Interviewer: A tryptophan sits on one of the helices forming the site on this target, an archaeal acylphosphatase. The target sequence is MNEKRVKKMMLNKRIVIEGEKVHNVGYRPFLLWKACELGIPNYDAKNVEEEGKQMMIVSFGGEENQLKSFIEFVKENYPPRAKVSGVSEDEPPERVMSMDSYIKFLHVEQLYELAHIPQIYKELKNVNGVIQI

The starting minibinder, 73 residues long, is NNNKKLSDLNLEDKKELAKLFMKTSELSQRADELAEKIKKNGSASEKEREELRYLFREQKKVKEKTIDILFFR

This is the structural model for those sequences.
């Protein structure tokens, strides 16, 4: 192997994960964890629904070996509640946001999601047996 | 929102944040399921009350850990 073939180049890729159940199964944080583990510097994932079919579009950018490892992981590992029918590659995106920016968007979503639990308490205060939490 | 960071996140902090986000999804789902059961039954069992207290304490911990990672060293 000569040094001229060592990959230093940044590449962008996009994959589509589709299936009966790929939303609301913890998929986005699951994949975030793996992308972080592989050191992928540019990353986002978004849920898309078309005609009742659930899809997740994952855009990521980094070194070729990082991307190959990520794709291999996605094809072989699903969150426990996911029902995946396929993983396919799509046209590479021109730009992918930084991992740090994506994490900030997820943090905002986390705050809304966490606030849901105190709201449930408030809604339940009139139900017998819950009053004194 | 993205203008007040004190430092860039290292790899291990990002991995921990991902786990906290996964925990958030779990807590939210458990809370929804529990609330539906209690509303349908019109009451909460002792076990269900314990679970609700646990979810409340855990959501506070997750929030505090997330803030600590994002804004403190």
């Amino acid at each position: 192997m000569n040094e001229k073939r060592v990959k230093k180049m940044m590449l962008n890729k996009r994959i589509v994960i589709e299936g009966e159940k790929v939303h609301n199964v913890g998929y986005r944080p699951f994949l975030l964890w793996k992308a972080c583990e592989l050191g992928i510097p540019n990353y986002d994932a978004k849920n898309v629904e078309e005609e009742g079919k659930q899809m997740m579009i994952v855009s990521f950018g980094g070194e070729e070996n990082q991307l190959k490892s990520f794709i291999e992981f996605v094809k072989e590992n699903y969150p426990p509640r996911a029902k995946v029918s396929g993983v396919s590659e799509d046209e590479p995106p021109e730009r992918v946001m930084s991992m740090d920016s994506y994490i900030k968007f997820l943090h905002v979503e986390q705050l809304y999601e966490l606030a849901h639990i105190p709201q449930i308490y408030k809604e339940l205060k009139n139900v017998n047996g819950v009053i004194q939490i | 929102n993205n203008n007040k960071k004190l430092s860039d996140l290292n790899l291990e902090d990002k991995k921990e944040l991902a786990k906290l986000f996964m925990k958030t999804s779990e807590l939210s789902q458990r809370a929804d399921e529990l609330a539906e059961k209690i509303k349908k039954n019109g009451s909460a069992s002792e076990k269900e009350r314990e679970e609700l207290r646990y979810l409340f304490r855990e959501q506070k911990k997750v929030k505090e850990k997330t803030i600590d990672i994002l804004f403190f060293r």

Designer: Every structure and change in binding here is computed, not measured. Each mutant carries swaps in the binder and is judged against the incumbent, the best design so far, from which it is made.

Interviewer: How does I38F/L70R change binding?

Designer: It erodes predicted binding. Binder I38 rests against target L124, V127 and V130, and binder L70 against target H107. The mutant has no reliable pose; added bulk or charge could be responsible.

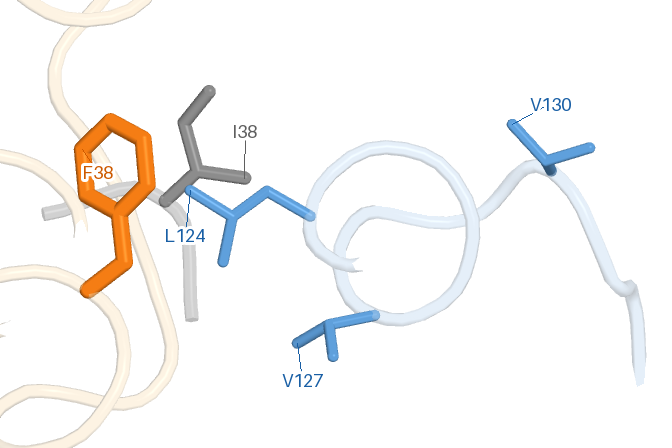
I38F beside target L124, V127 and V130, with the old side chain gray, the new one orange and target residues blue. The close-ups each come from a single predicted structure, whose polar contacts are dashed; the text counts only contacts that most of the models share.

Interviewer: What verdict would you give Q29Y?

Designer: Favourable; modelled binding goes up, making this the incumbent. The glutamine's hydrogen bond to target R81 gives way to packing, perhaps because an aromatic ring suits arginine's flat, charged end.

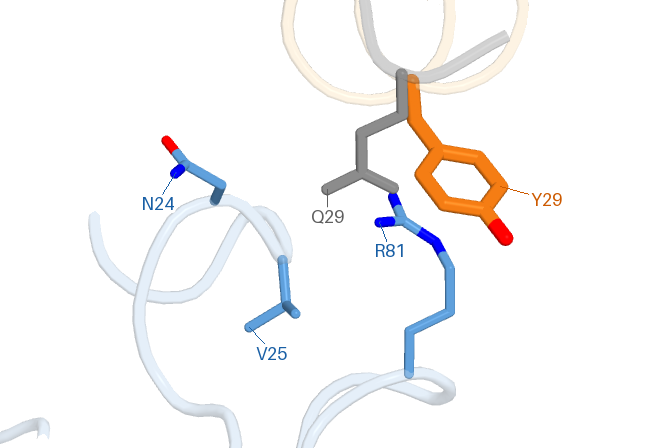
Q29Y with target N24, V25 and R81.

Interviewer: What is the expected outcome of K14Q/T66L?

Designer: Probably diminished binding. Binder position 14 loses its salt bridge to target D100. Position 66 trades a hydrogen bond with target Q110 for contacts with target H107 and L111. Either loss could matter.

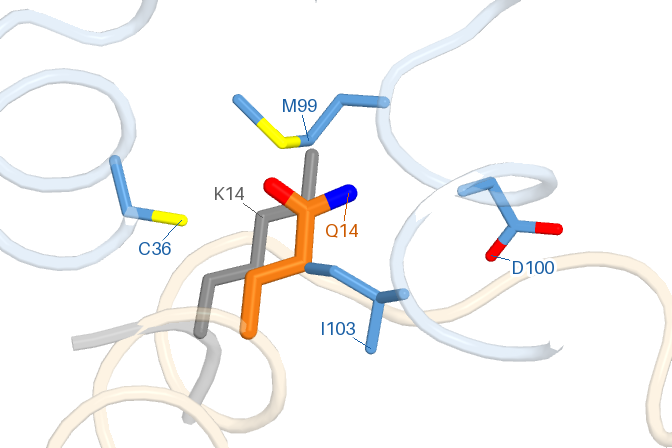
K14Q with target C36, M99, D100 and I103.

Interviewer: Before I order F21Y, does it hurt binding?

Designer: Yes, predicted binding suffers badly, with no dependable pose. Binder F21 nestles among target P29, L32, I103, L106, H107 and Q110. That largely nonpolar pocket may have no place for an added hydroxyl.

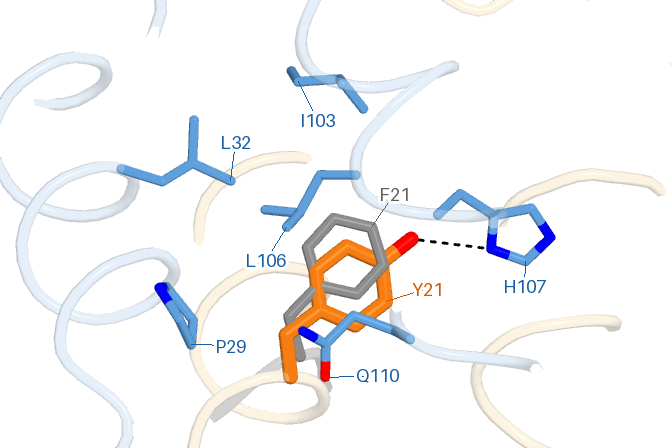
F21Y among target P29, L32, I103, L106, H107 and Q110.

Interviewer: Does K14Q alone make the binder less effective?

Designer: Yes, far less in the prediction, and its placement becomes uncertain. The lysine lies against target C36 and I103 and pairs with target D100, an anchor this incumbent seems to need.

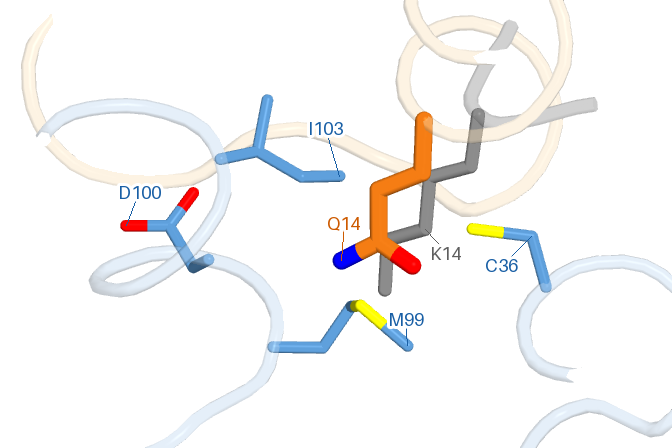
K14Q near target C36, M99, D100 and I103.

Interviewer: Briefly, what does D32K/A35R do?

Designer: It boosts computed binding, and both swaps carry forward. Binder position 32 exchanges a hydrogen bond to target H116 for a salt bridge with target E113. Binder R35 keeps alanine's contact with target I120, reaches target L124 and pairs with target E123. Positive charges plausibly suit these glutamates.

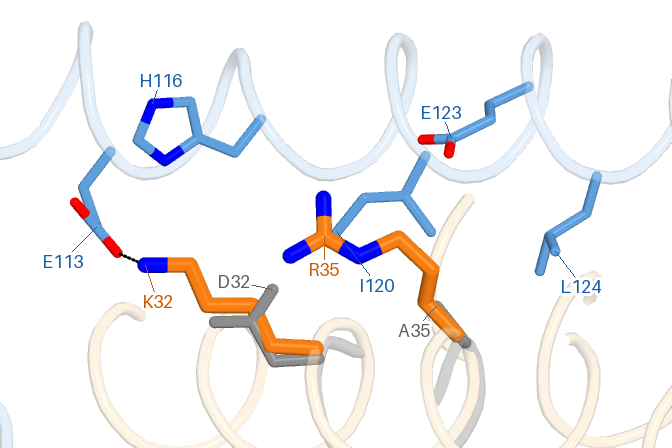
D32K/A35R with target E113, H116, I120, E123 and L124.

Interviewer: Your verdict on M22F/R35F?

Designer: Very unfavourable; predicted binding plunges, and no trustworthy pose emerges. Phenylalanine cannot keep the salt bridge to target E123, and a rigid ring may fit target P29 and F30 worse than flexible methionine does.

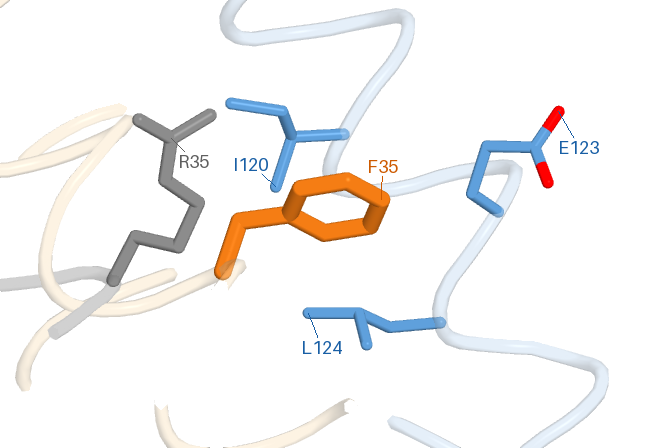
R35F with target I120, E123 and L124.

Interviewer: What should I expect from R35A?

Designer: Probably much diminished binding, without a settled pose. This isolates the arginine: with binder K32 present, its reach to target E123 and L124 appears important.

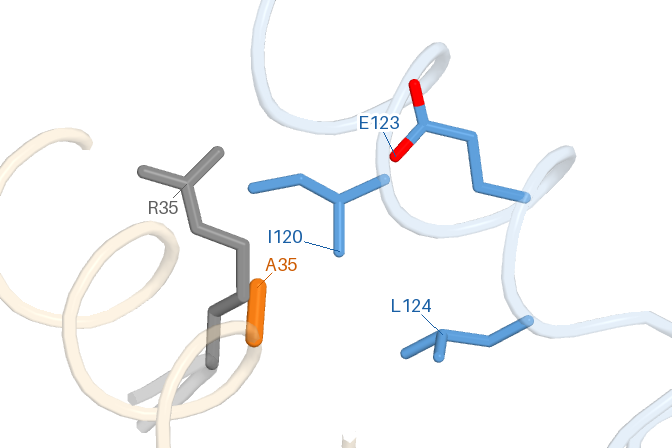
R35A with target I120, E123 and L124.

Interviewer: Would K14L/T24Y hurt binding?

Designer: Yes, modelled binding suffers greatly, and the pose is unresolved. Leucine cannot pair with target D100, while tyrosine may crowd the space binder T24 occupies against target Q110, E113 and L114. Neither can be singled out.

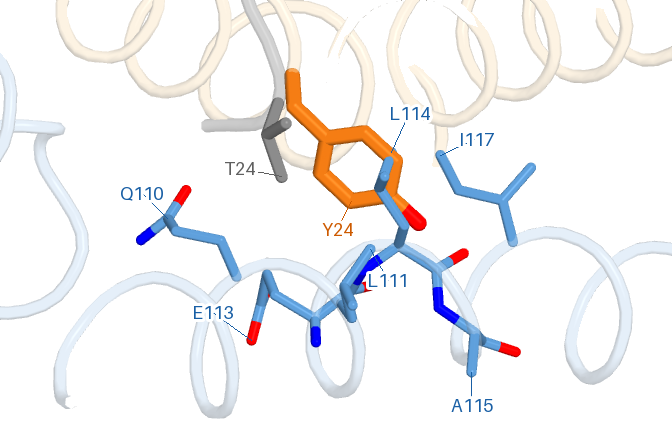
T24Y laid onto the earlier design's pose, near target Q110, E113 and L114.

Interviewer: Does A18L/R53N leave the binder less effective?

Designer: Yes, less effective as modelled. Binder L18 adds target P29 to alanine's contacts with target L32 and the tryptophan, W33. Position 53 goes from grazing the target's tail to hydrogen bonding with target Y121. But binder F21 loses target L32, H107 and Q110, suggesting its larger neighbour displaces it.

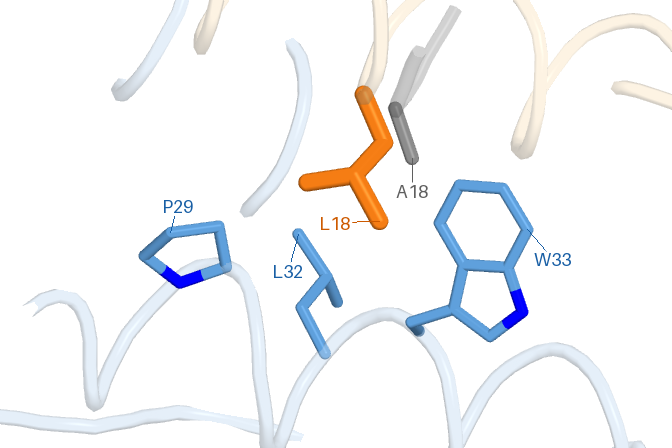
A18L with target P29, L32 and W33.

Interviewer: How does Y29F/R35A affect binding?

Designer: It erodes predicted binding. Binder F29 still lies against target R81, but alanine gives up target E123 and L124. That fits the result for R35A alone, although this drop is smaller.

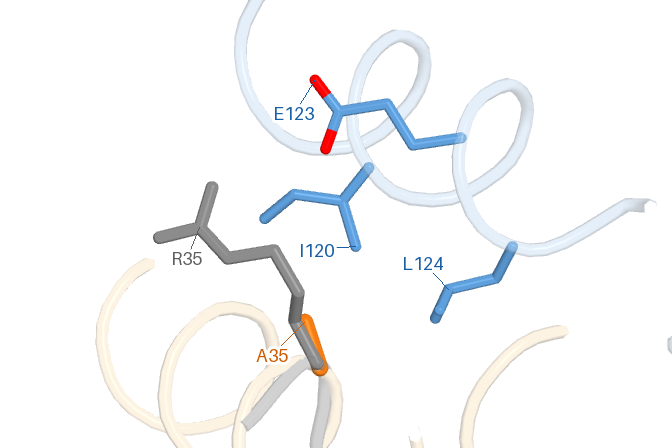
R35A beside target I120, E123 and L124.

Interviewer: How would you judge K14Q/K61I?

Designer: Favourable; computed binding goes up, and this becomes the incumbent. Binder Q14 loses the salt bridge and sits against target M99 and I103, while binder S7 and L9 gain backbone hydrogen bonds to target K104 and D100. K61I evidently changes how K14Q fares, yet position 61 has no lasting target contact before or after, so the contacts don't explain how.

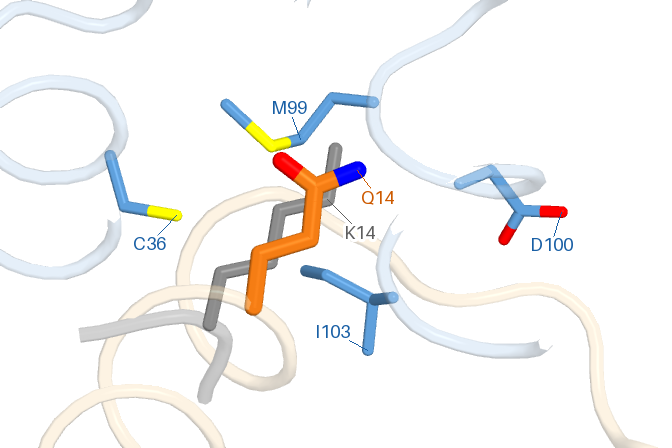
K14Q beside target C36, M99, D100 and I103.

Interviewer: What is expected of Q14I/Y29E?

Designer: Probably diminished binding. Binder I14 shifts to target L32 and C36, and those backbone hydrogen bonds disappear. Glutamate, despite its complementary charge, fails to replace tyrosine's contact with target R81.

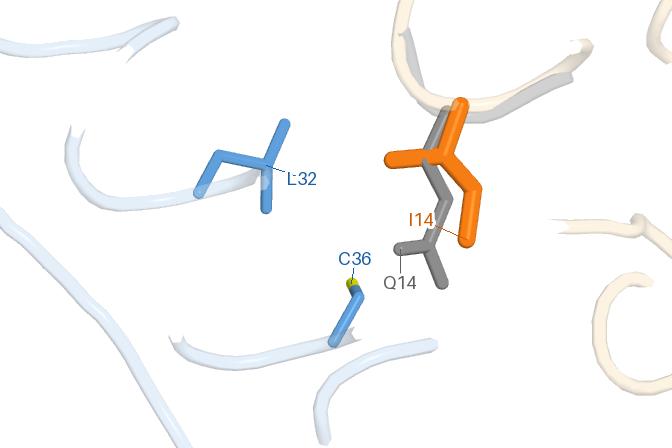
Q14I near target L32 and C36, with the old binder laid onto the new pose.

Interviewer: Before L52M/T66I goes on the order sheet, does it hurt?

Designer: No, it is predicted to help, and both swaps stay. Binder M52 keeps leucine's contacts with target Y121 and L124 and adds target I120, perhaps through its longer, flexible chain. Position 66 goes from resting on target L111 to brushing it and target L114. The credit can't be divided.

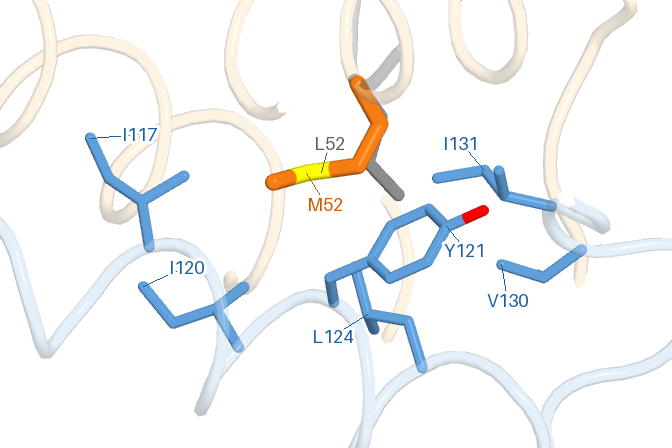
L52M with target I120, Y121, L124 and their neighbours.

Interviewer: Does F21W/S43H render the binder less effective?

Designer: Yes, far less by prediction. Binder W21 gains target R28 but loses target I103 and H107, suggesting it is too large for the pocket. Binder position 43 only skims the target around N128 either way, though it can't be excluded.

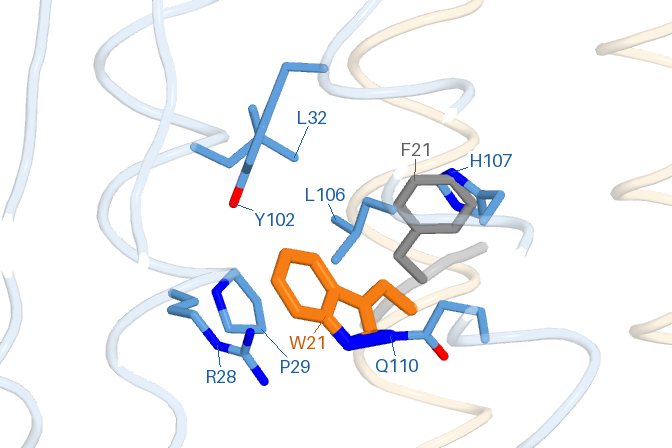
F21W among target R28, P29, L32, L106, H107 and Q110.

Interviewer: What does L9P/E26L do to binding?

Designer: It leaves predicted binding about as is, so the incumbent stays. Proline loses leucine's packing and backbone hydrogen bond at target D100, and position 26 loses its salt bridge to target R81. A new hydrogen bond from binder Q14 to target D100 may partly compensate.

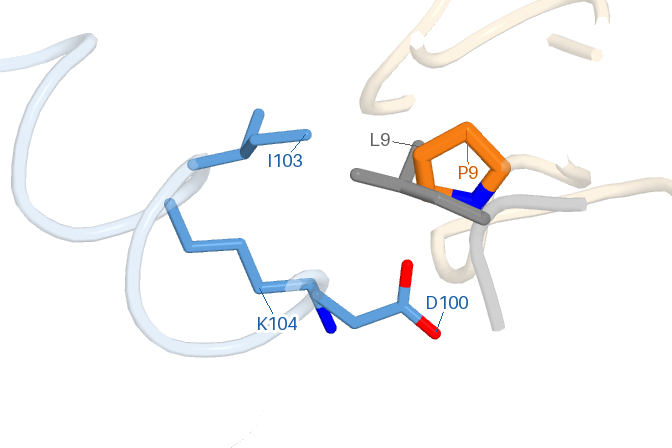
L9P with target D100, I103 and K104.

Interviewer: What is the verdict on F56Y?

Designer: Neutral; modelled binding is essentially flat, and the swap isn't kept. Either ring lies against target P118 and Y121, so the hydroxyl seems tolerated here.

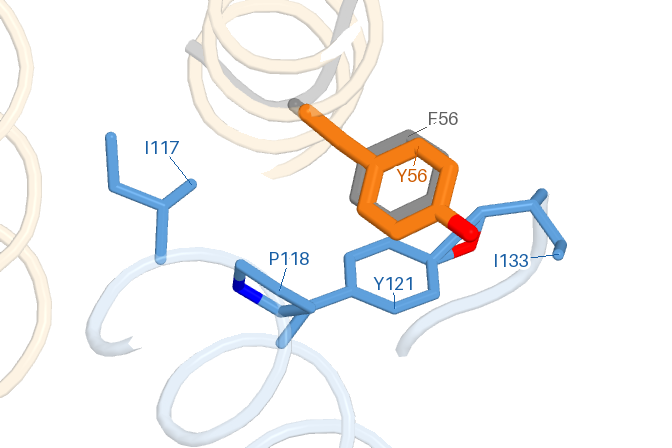
F56Y with target I117, P118, Y121 and I133.

Interviewer: Which design comes out best?

Designer: The one carrying K14Q/Q29Y/D32K/A35R/L52M/K61I/T66I, predicted to bind far better than the start, with a confidently modelled interface. Its sequence is NNNKKLSDLNLEDQKELAKLFMKTSELSYRAKELREKIKKNGSASEKEREEMRYLFREQKIVKEKIIDILFFR

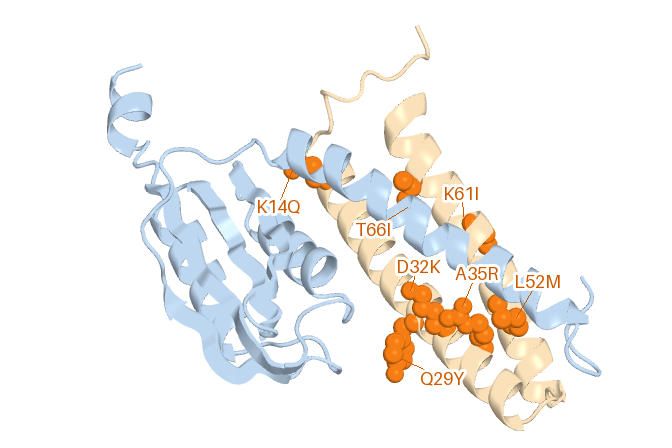
The whole final complex, target pale blue and binder pale orange, with side chains that differ from the start as orange spheres.

Interviewer: So what does this target want from a binder?

Designer: The predictions favor phenylalanine at binder position 21, filling the pocket between target helices, with small residues nearby at 18 and 24 and methionine at 22. They favor lysine at 32 and especially arginine at 35, facing target E113 and E123, and an aromatic ring at 29 against target R81. Binder I38 and M52 supply nonpolar packing around target L124, and either phenylalanine or tyrosine serves at 56.

Position 14 depends on context: glutamine is favored only alongside I61. Avoid enlarging binder F21 or removing R35, and be wary of extra bulk at 18, 22, 24 and 38, though that warning rests on paired swaps.